# Mutating a nanobody against a glycerol kinase

The starting design is a nanobody (VHH) that finds no well-defined position on its target, ATP:glycerol 3-phosphotransferase from Mesorhizobium sp. All structures and binding outcomes here are computed predictions, untested by experiment.

Target sequence: MSLGQVCAVGITNQRETTVVWDRNTGKPVCNAVVWQCRRSAPDCESLKAEGFGPYISDKTGLVIDAYFSATKIKWILDNIPGARRKAQQGELLFGTVDSWLIWNLSGGRAHVTDYTNASRTMLFDIDTLSWDCDLCRMFGIPEAMLPECLPSSHIYGTVASIPGLEILAGVPIARAAGDQHAALF

Starting nanobody: EVQLVESGGGLVQPGGSLRLSCAASGRTISDLTMAWFRQAPGQEREFVAGISRGAGYTLYADSVRGRFTNSRDNSKNTLYLQMNSLRAEDTAVYYCAASDKPFLLGYLSESNFDYWGQGTLVTVSS

Predicted complex (target, then binder):
């Protein structure tokens, strides 16, 4: 297949990673390997001890765990110098790996995720298929940080003119679900 | 041992805003489950907003979702309720309450709160 035959760039999510970055500079506020970190585990134990388990599971379908994005985002905002202030000022964005890749590929024009990735954040209501504002307030996460949620088979945007990827400029960005043939990143 | 004093109530037009304060003494506010309740004339007290011990996770009644923000300032040992987009049905006496118990074991029941303020009246009228 020649490069001139590329008709779409597919985004697939093989691992969940929480990324928080500055929308103006494109730079993450801390290392991407934070997804493996259990630093928010004490916050998770506190949430359980305070009786929030059933409340969260009724909305999200999830058991409280440091693996999911909500407590990781909270930890970043509480512990990375200046992060809380920047988030409150609308300067920070959150995403899982798919959102981070789409945002970079689109040149910052698209901040999106799909329902599957959103449902693993512990901020998403699986019945209404939307970010839950009460959960966001519970974790102190400004809604301005959150991506737009779209169906997995949606066209999320187009690839920007990026040095090293010029051949892909203008190509639709999509996510293939299940057994789809997507370019892996 | 715990004393709670509310302030900030008053008369406001529909669509207006008020911020209620609850000054606590006798205990560090972050060691307590805290909540706002309200009572309209002839009605039972109802839960409005709560905040958990420690990290301060918040929960809101459906009727105030998106309009009210519950927060605390540990340095002033004070709980706040920012009330925006006020409606006539928000007219009530607002009470600050505190408990030693975990939040959700009793978050909707006033019987689970041991300490109460005297209340502050909020009137929303044109």
């Amino acid at each position: 297949m020649s490069l001139g035959q590329v008709c779409a760039v597919g985004i697939t999510n093989q691992r969940e990673t929480t990324v928080v970055w500055d929308r103006n500079t494109g730079k993450p506020v801390c290392n991407a390997v934070v997804w493996q970190c259990r630093r928010s585990a004490p916050d998770c134990e506190s949430l359980k001890a305070e009786g929030f388990g059933p409340y969260i599971s009724d909305k999200t379908g999830l058991v409280i765990d440091a693996y999911f994005s909500a407590t990781k985002i909270k930890w970043i905002l509480d512990n990375i110098p200046g992060a809380r202030r920047k988030a409150q000022q609308g300067e920070l964005l959150f995403g899982t790996v798919d959102s981070w890749l789409i945002w970079n590929l689109s040149g910052g024009r698209a901040h999106v995720t799909d329902y599957t990735n959103a449902s693993r954040t512990m901020l998403f209501d699986i019945d209404t298929l939307s970010w839950d504002c009460d959960l966001c307030r519970m974790f102190g996460i400004p809604e301005a940080m959150l991506p737009e949620c779209l169906p997995s088979s949606h066209i999320y945007g187009t690839v920007a003119s990026i040095p090293g990827l010029e051949i892909l400029a203008g190509v639709p960005i999509a996510r293939a679900a299940g057994d789809q043939h997507a370019a892996l990143f | 041992e715990v004393q709670l004093v509310e302030s900030g109530g008053g008369l406001v037009q529909p669509g207006g805003s008020l911020r209620l304060s609850c000054a606590a003494s006798g205990r560090t506010i972050s060691d307590l489950t805290m909540a706002w309740f309200r009572q309209a004339p002839g009605q039972e007290r109802e839960f409005v907003a709560g905040i958990s011990r420690g990290a301060g996770y918040t929960l809101y009644a459906d009727s105030v979702r998106g309009r009210f923000t519950n927060s605390r300032d540990n340095s002033k040992n004070t709980l706040y309720l920012q009330m925006n987009s006020l409606r006539a049905e928000d007219t009530a006496v607002y009470y600050c309450a505190a408990s030693d118990k975990p939040f959700l074991l009793g978050y909707l029941s006033e019987s689970n709160f041991d300490y109460w303020g005297q209340g502050t009246l909020v009137t929303v009228s044109s």

Numbering runs sequentially along each chain, not by an antibody scheme. Every mutation is in the nanobody, and each step is compared with the best design so far.

## Alanine 55 to leucine, tyrosine 57 to phenylalanine, asparagine 112 to glutamine

What do two mutations in CDR2 and one in CDR3 do?

They are predicted to strengthen binding, and all are kept. The nanobody now settles with Leu55 against target Asp43 and Phe57 among target Leu47, Phe52, Lys74 and Met138, while Gln112 makes no lasting contact. That largely nonpolar patch may prefer a ring without a hydroxyl, though no single mutation can be credited.

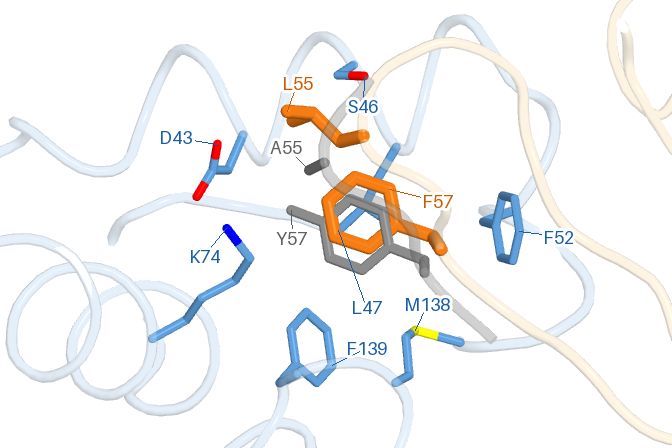
Alanine 55 to leucine and tyrosine 57 to phenylalanine near target Asp43 and Phe52, with old side chains gray, new ones orange and target residues blue. In every panel, a dashed line is a polar contact in that particular model; the description keeps to bonds found in a majority of the models.

## Threonine 58 to serine, leucine 59 to valine, phenylalanine 103 to histidine

How do smaller CDR2 residues and a polar CDR3 ring fare?

The calculation strongly disfavors them. Thr58 only grazed the target, but Leu59 rested on target Phe52 and Tyr55, and Phe103 on target Gly51 and Phe52. No reliable placement remains, perhaps because nonpolar contact is lost.

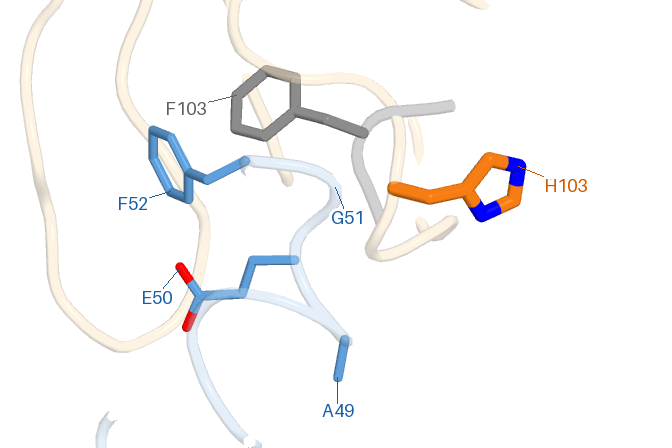
Phenylalanine 103 to histidine beside target Glu50, Gly51 and Phe52.

## Phenylalanine 57 to leucine, proline 102 to tryptophan, phenylalanine 103 to leucine

What if two aromatic rings go and another arrives?

The modelled interaction gets much weaker. Phe57 sat in the nonpolar patch, with Pro102 and Phe103 along target Glu50 to Phe52. The variant has no dependable position, and the mutations' effects cannot be separated.

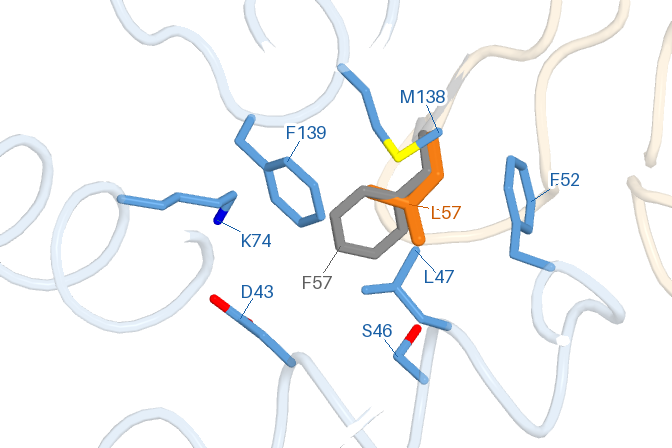
Phenylalanine 57 to leucine among target Leu47, Phe52 and Met138.

## Threonine 58 to isoleucine, proline 102 to tyrosine, phenylalanine 103 to histidine

How does a greasier CDR2 combine with polar rings in CDR3?

This is a far poorer predicted binder, with no settled placement. Pro102 had leaned on target Glu50, and Phe103 had hydrogen-bonded to it, backbone to backbone. Losing proline's rigidity might contribute.

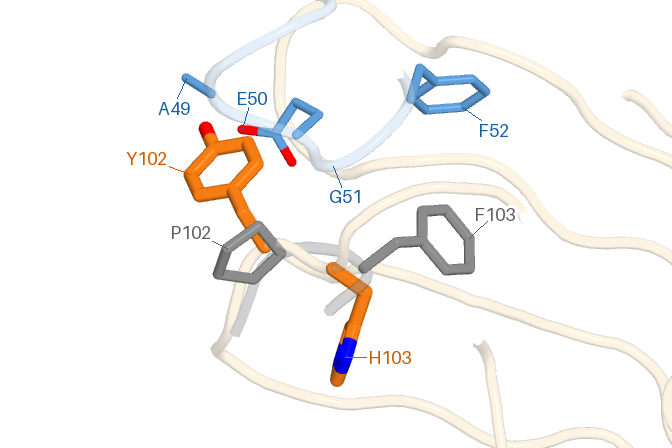
Proline 102 to tyrosine and phenylalanine 103 to histidine near target Glu50 and Phe52.

## Leucine 105 to tryptophan, glycine 106 to lysine

What comes of adding a large ring and a positive charge to CDR3?

The calculation favors the pair, which is carried forward. Neither old residue touched the target consistently. Trp105 now lies against target Gly51, Phe52 and Tyr55 and hydrogen-bonds to the Glu50 backbone. Lys106 runs along target Pro54 and Tyr55 to form a salt bridge with Asp58.

These gains apparently outweigh the costs. Nanobody Tyr60 leaves target Asp134, nanobody Arg65 loses its salt bridge to target Asp132, and Phe103 gives up its backbone hydrogen bond. Nanobody Asp62 also nears the like-charged target Asp134.

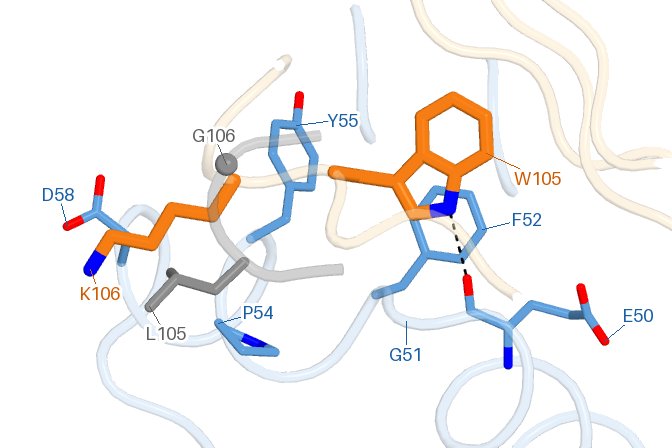
Leucine 105 to tryptophan and glycine 106 to lysine beside target Phe52, Tyr55 and Asp58.

## Phenylalanine 57 to arginine, phenylalanine 103 to tyrosine

What if both phenylalanines become more polar?

By the model, the nanobody is much less likely to bind, and its position becomes uncertain. Phe103 only brushed the target, whereas Phe57 nestled against target Leu47, Phe52 and Met138, probably poor surroundings for a charge.

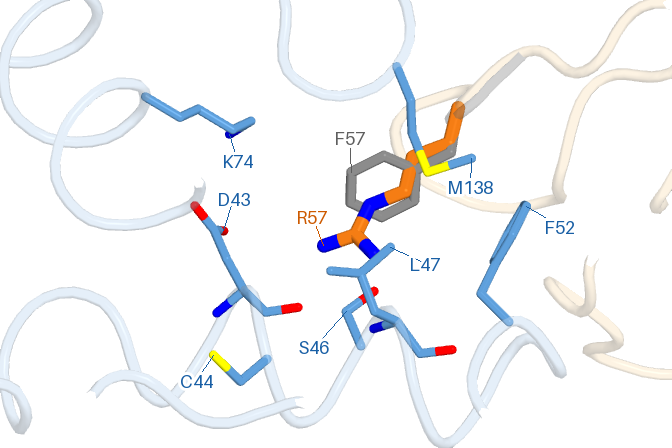
Phenylalanine 57 to arginine near target Leu47, Lys74 and Met138.

## Phenylalanine 57 to leucine

What does this CDR2 mutation do alone?

It is predicted to weaken binding greatly, leaving no clear placement. Leucine is also nonpolar, so target Leu47, Phe52 and Met138 seem to need the size or flat shape of the ring.

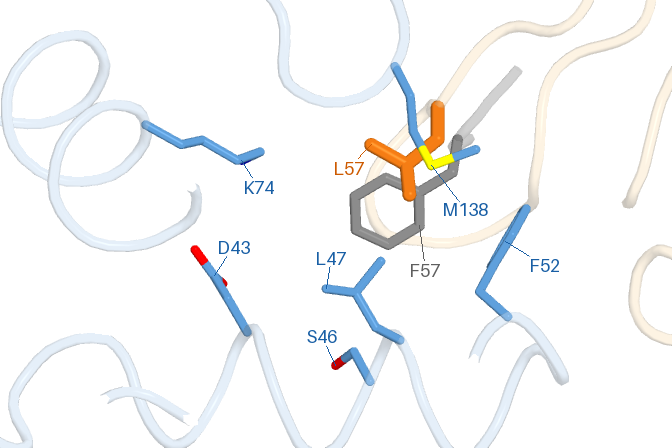
Phenylalanine 57 to leucine beside target Leu47, Phe52 and Met138.

## Phenylalanine 57 to tyrosine, leucine 59 to threonine

How does CDR2 respond to two added hydroxyls?

The result is heavily disfavored by the calculation. The arrangement that held Phe57 in its patch and Leu59 on target Tyr55 is no longer reliably found. Burying either hydroxyl could be costly.

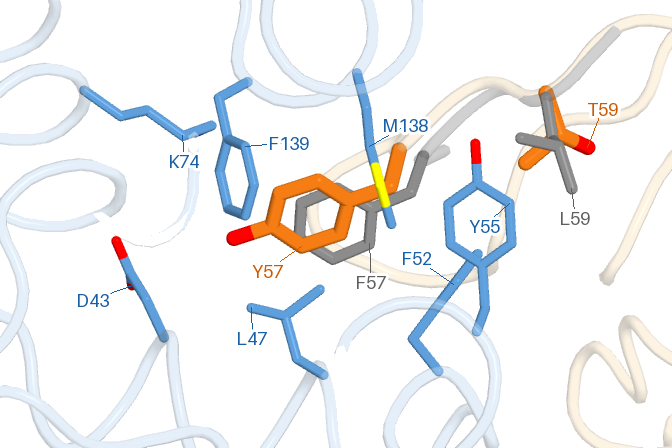
Phenylalanine 57 to tyrosine and leucine 59 to threonine near target Phe52, Tyr55 and Met138.

## Leucine 55 to alanine, tryptophan 105 to phenylalanine, lysine 106 to serine

What happens when side chains shrink in both loops?

A much poorer predicted binder results, without a defined position. Leu55 only skimmed target Asp43 and Ser46, so losing Trp105's hydrogen bond and Lys106's salt bridge is the likelier cause.

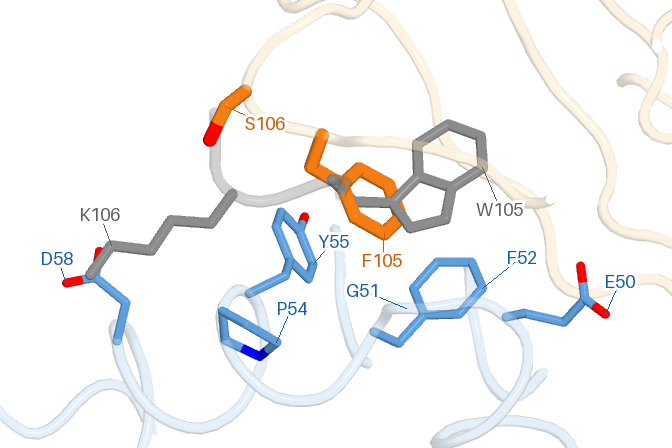
Tryptophan 105 to phenylalanine and lysine 106 to serine near target Glu50, Tyr55 and Asp58.

## Tryptophan 105 to histidine, lysine 106 to methionine

What about a smaller ring and an uncharged chain in CDR3?

The modelled interaction becomes far weaker. His105 retains only the contact with target Tyr55, and Met106, unable to pair with target Asp58, finds no steady partner. Nanobody Phe103 gains contact with target Phe52, apparently too little to compensate.

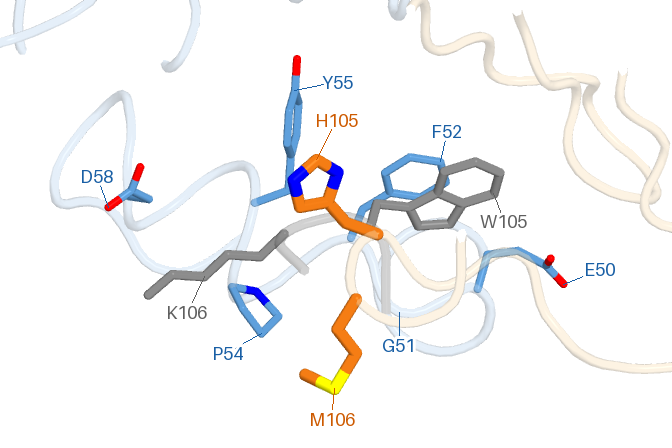
Tryptophan 105 to histidine and lysine 106 to methionine beside target Tyr55 and Asp58.

## Leucine 59 to lysine

How does a charge fare at this CDR2 position?

It makes binding far less likely, by the model, and the placement is lost. Leu59 lay against target Tyr55, whose ring probably suits a compact nonpolar neighbor.

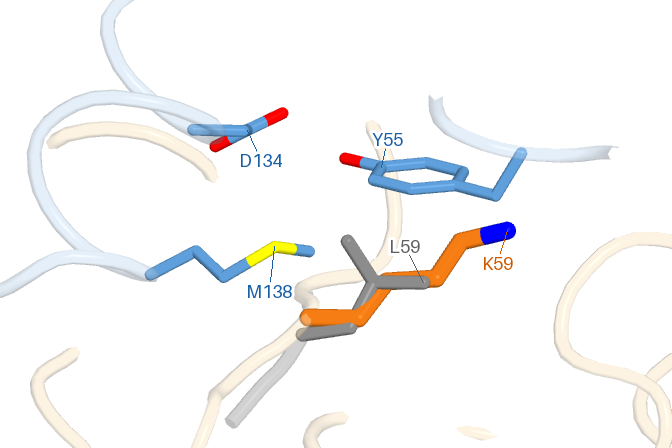
Leucine 59 to lysine near target Tyr55, Asp134 and Met138.

## Lysine 106 to tryptophan

What does a second tryptophan beside Trp105 bring?

Predicted binding weakens sharply, and no convincing position emerges. Tryptophan cannot reproduce the salt bridge to target Asp58, and may be too bulky for lysine's path along target Pro54 and Tyr55.

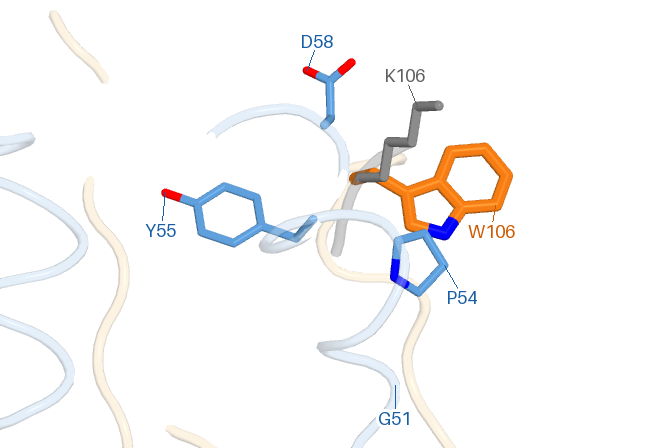
Lysine 106 to tryptophan beside target Pro54, Tyr55 and Asp58.

## Leucine 59 to tryptophan, phenylalanine 103 to serine

What if CDR2 gains bulk while CDR3 sheds it?

The calculation strongly disfavors the trade and cannot place the variant firmly. Phe103 had little contact to lose, so crowding where Leu59 met target Tyr55 is a plausible, unproven cause.

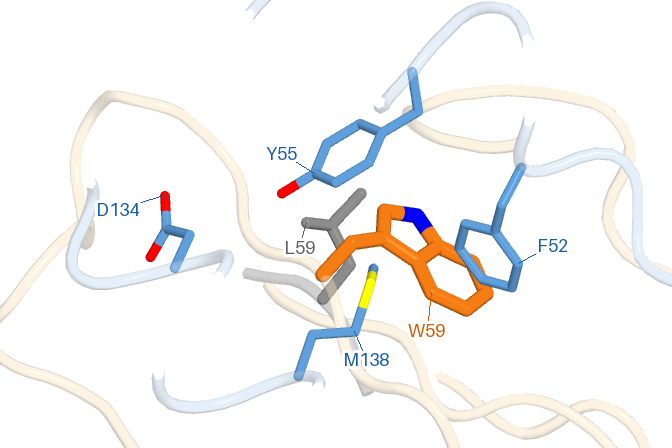
Leucine 59 to tryptophan among target Phe52, Tyr55 and Met138.

## Proline 102 to threonine, phenylalanine 103 to alanine

How do two small CDR3 residues perform?

The modelled interaction gets weaker. Thr102 keeps proline's contact with target Glu50 and adds a hydrogen bond to the backbone of target Ala49. Ala103, like Phe103, only brushes the target. These contacts do not explain the decline.

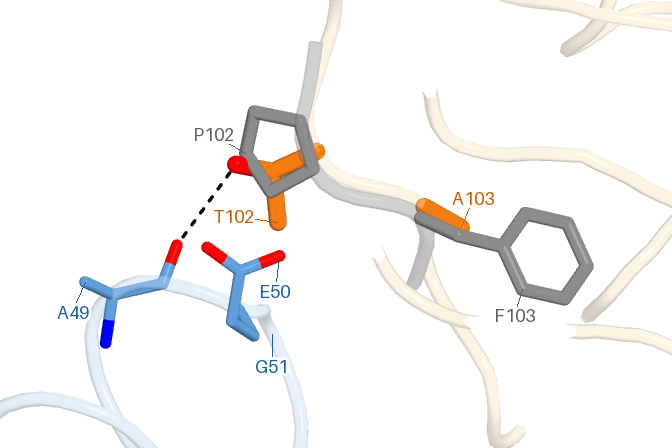
Proline 102 to threonine and phenylalanine 103 to alanine beside target Ala49, Glu50 and Gly51.

## Phenylalanine 57 to tyrosine, tryptophan 105 to isoleucine

What follows from changing an aromatic residue in each loop?

The design is a far poorer predicted binder, with no secure placement. Both old rings touched target Phe52. Tyrosine brings a hydroxyl to the nonpolar patch, and isoleucine lacks tryptophan's hydrogen-bonding ring; either could matter.

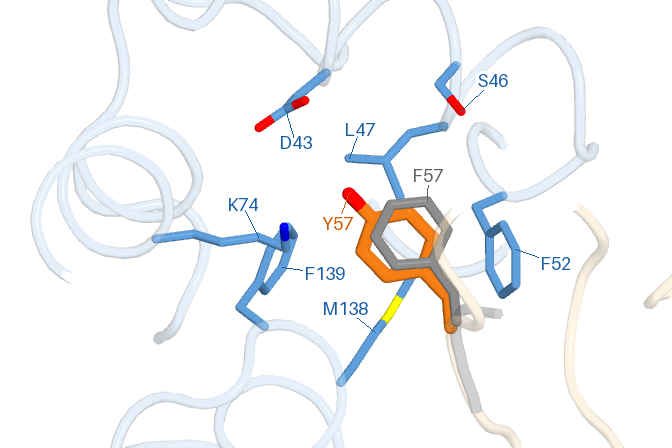
Phenylalanine 57 to tyrosine near target Leu47, Phe52 and Met138.

## Phenylalanine 103 to valine

What does a small branched residue do at this CDR3 position?

It yields a better predicted binder and is kept. Val103 only grazes target Glu50 and Gly51, as Phe103 did, so its contacts leave the gain unexplained.

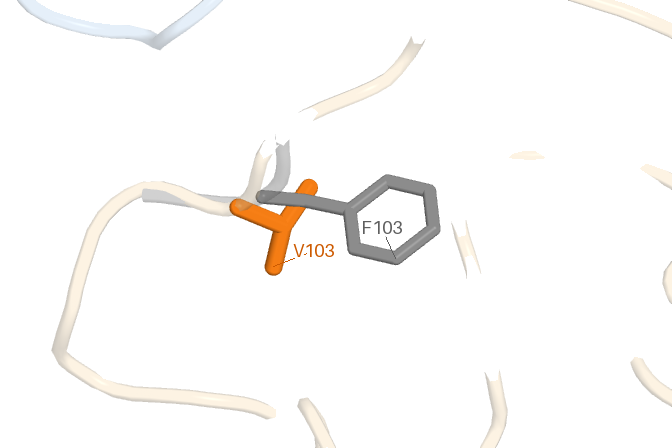
Phenylalanine 103 to valine, with no target residue near enough to be drawn.

## What does this target want from a binder?

The best design overall: EVQLVESGGGLVQPGGSLRLSCAASGRTISDLTMAWFRQAPGQEREFVAGISRGLGFTLYADSVRGRFTNSRDNSKNTLYLQMNSLRAEDTAVYYCAASDKPVLWKYLSESQFDYWGQGTLVTVSS

It carries Leu55, Phe57, Val103, Trp105, Lys106 and Gln112. It is a far better predicted binder than the start, although confidence in its modelled interface is only moderate.

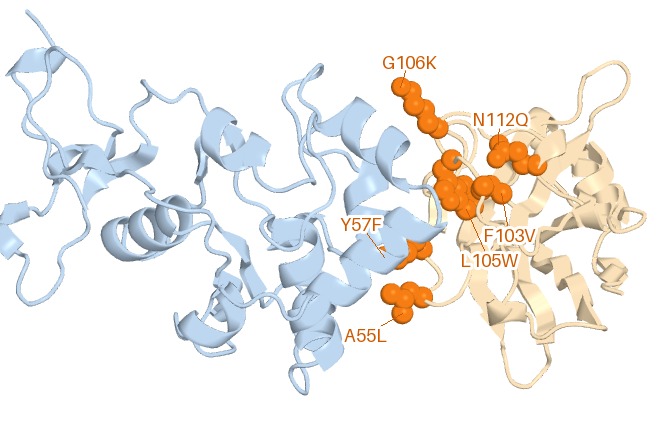
The final complex, with the target pale blue, the nanobody pale orange and the mutated side chains as orange spheres.

The predictions favor nonpolar packing on this mostly helical site, with Phe57 against target Leu47, Phe52, Lys74 and Met138, and Leu59 against target Phe52, Tyr55 and Met138. In CDR3 they favor tryptophan at 105, covering target Gly51 and Phe52 while hydrogen-bonding to the nearby backbone, and lysine at 106, pairing with target Asp58.

Around this core, nanobody Arg53 and Arg65 form salt bridges with target Glu50 and Asp134, and framework residues hydrogen-bond to target Arg137, though no step tests these contacts. Proline at 102 with valine at 103 is the preferred pairing among those tried.

The calculations argue against a smaller or more polar residue at 57, a charge or possibly extra bulk at 59, and replacing Lys106, alone or together with Trp105.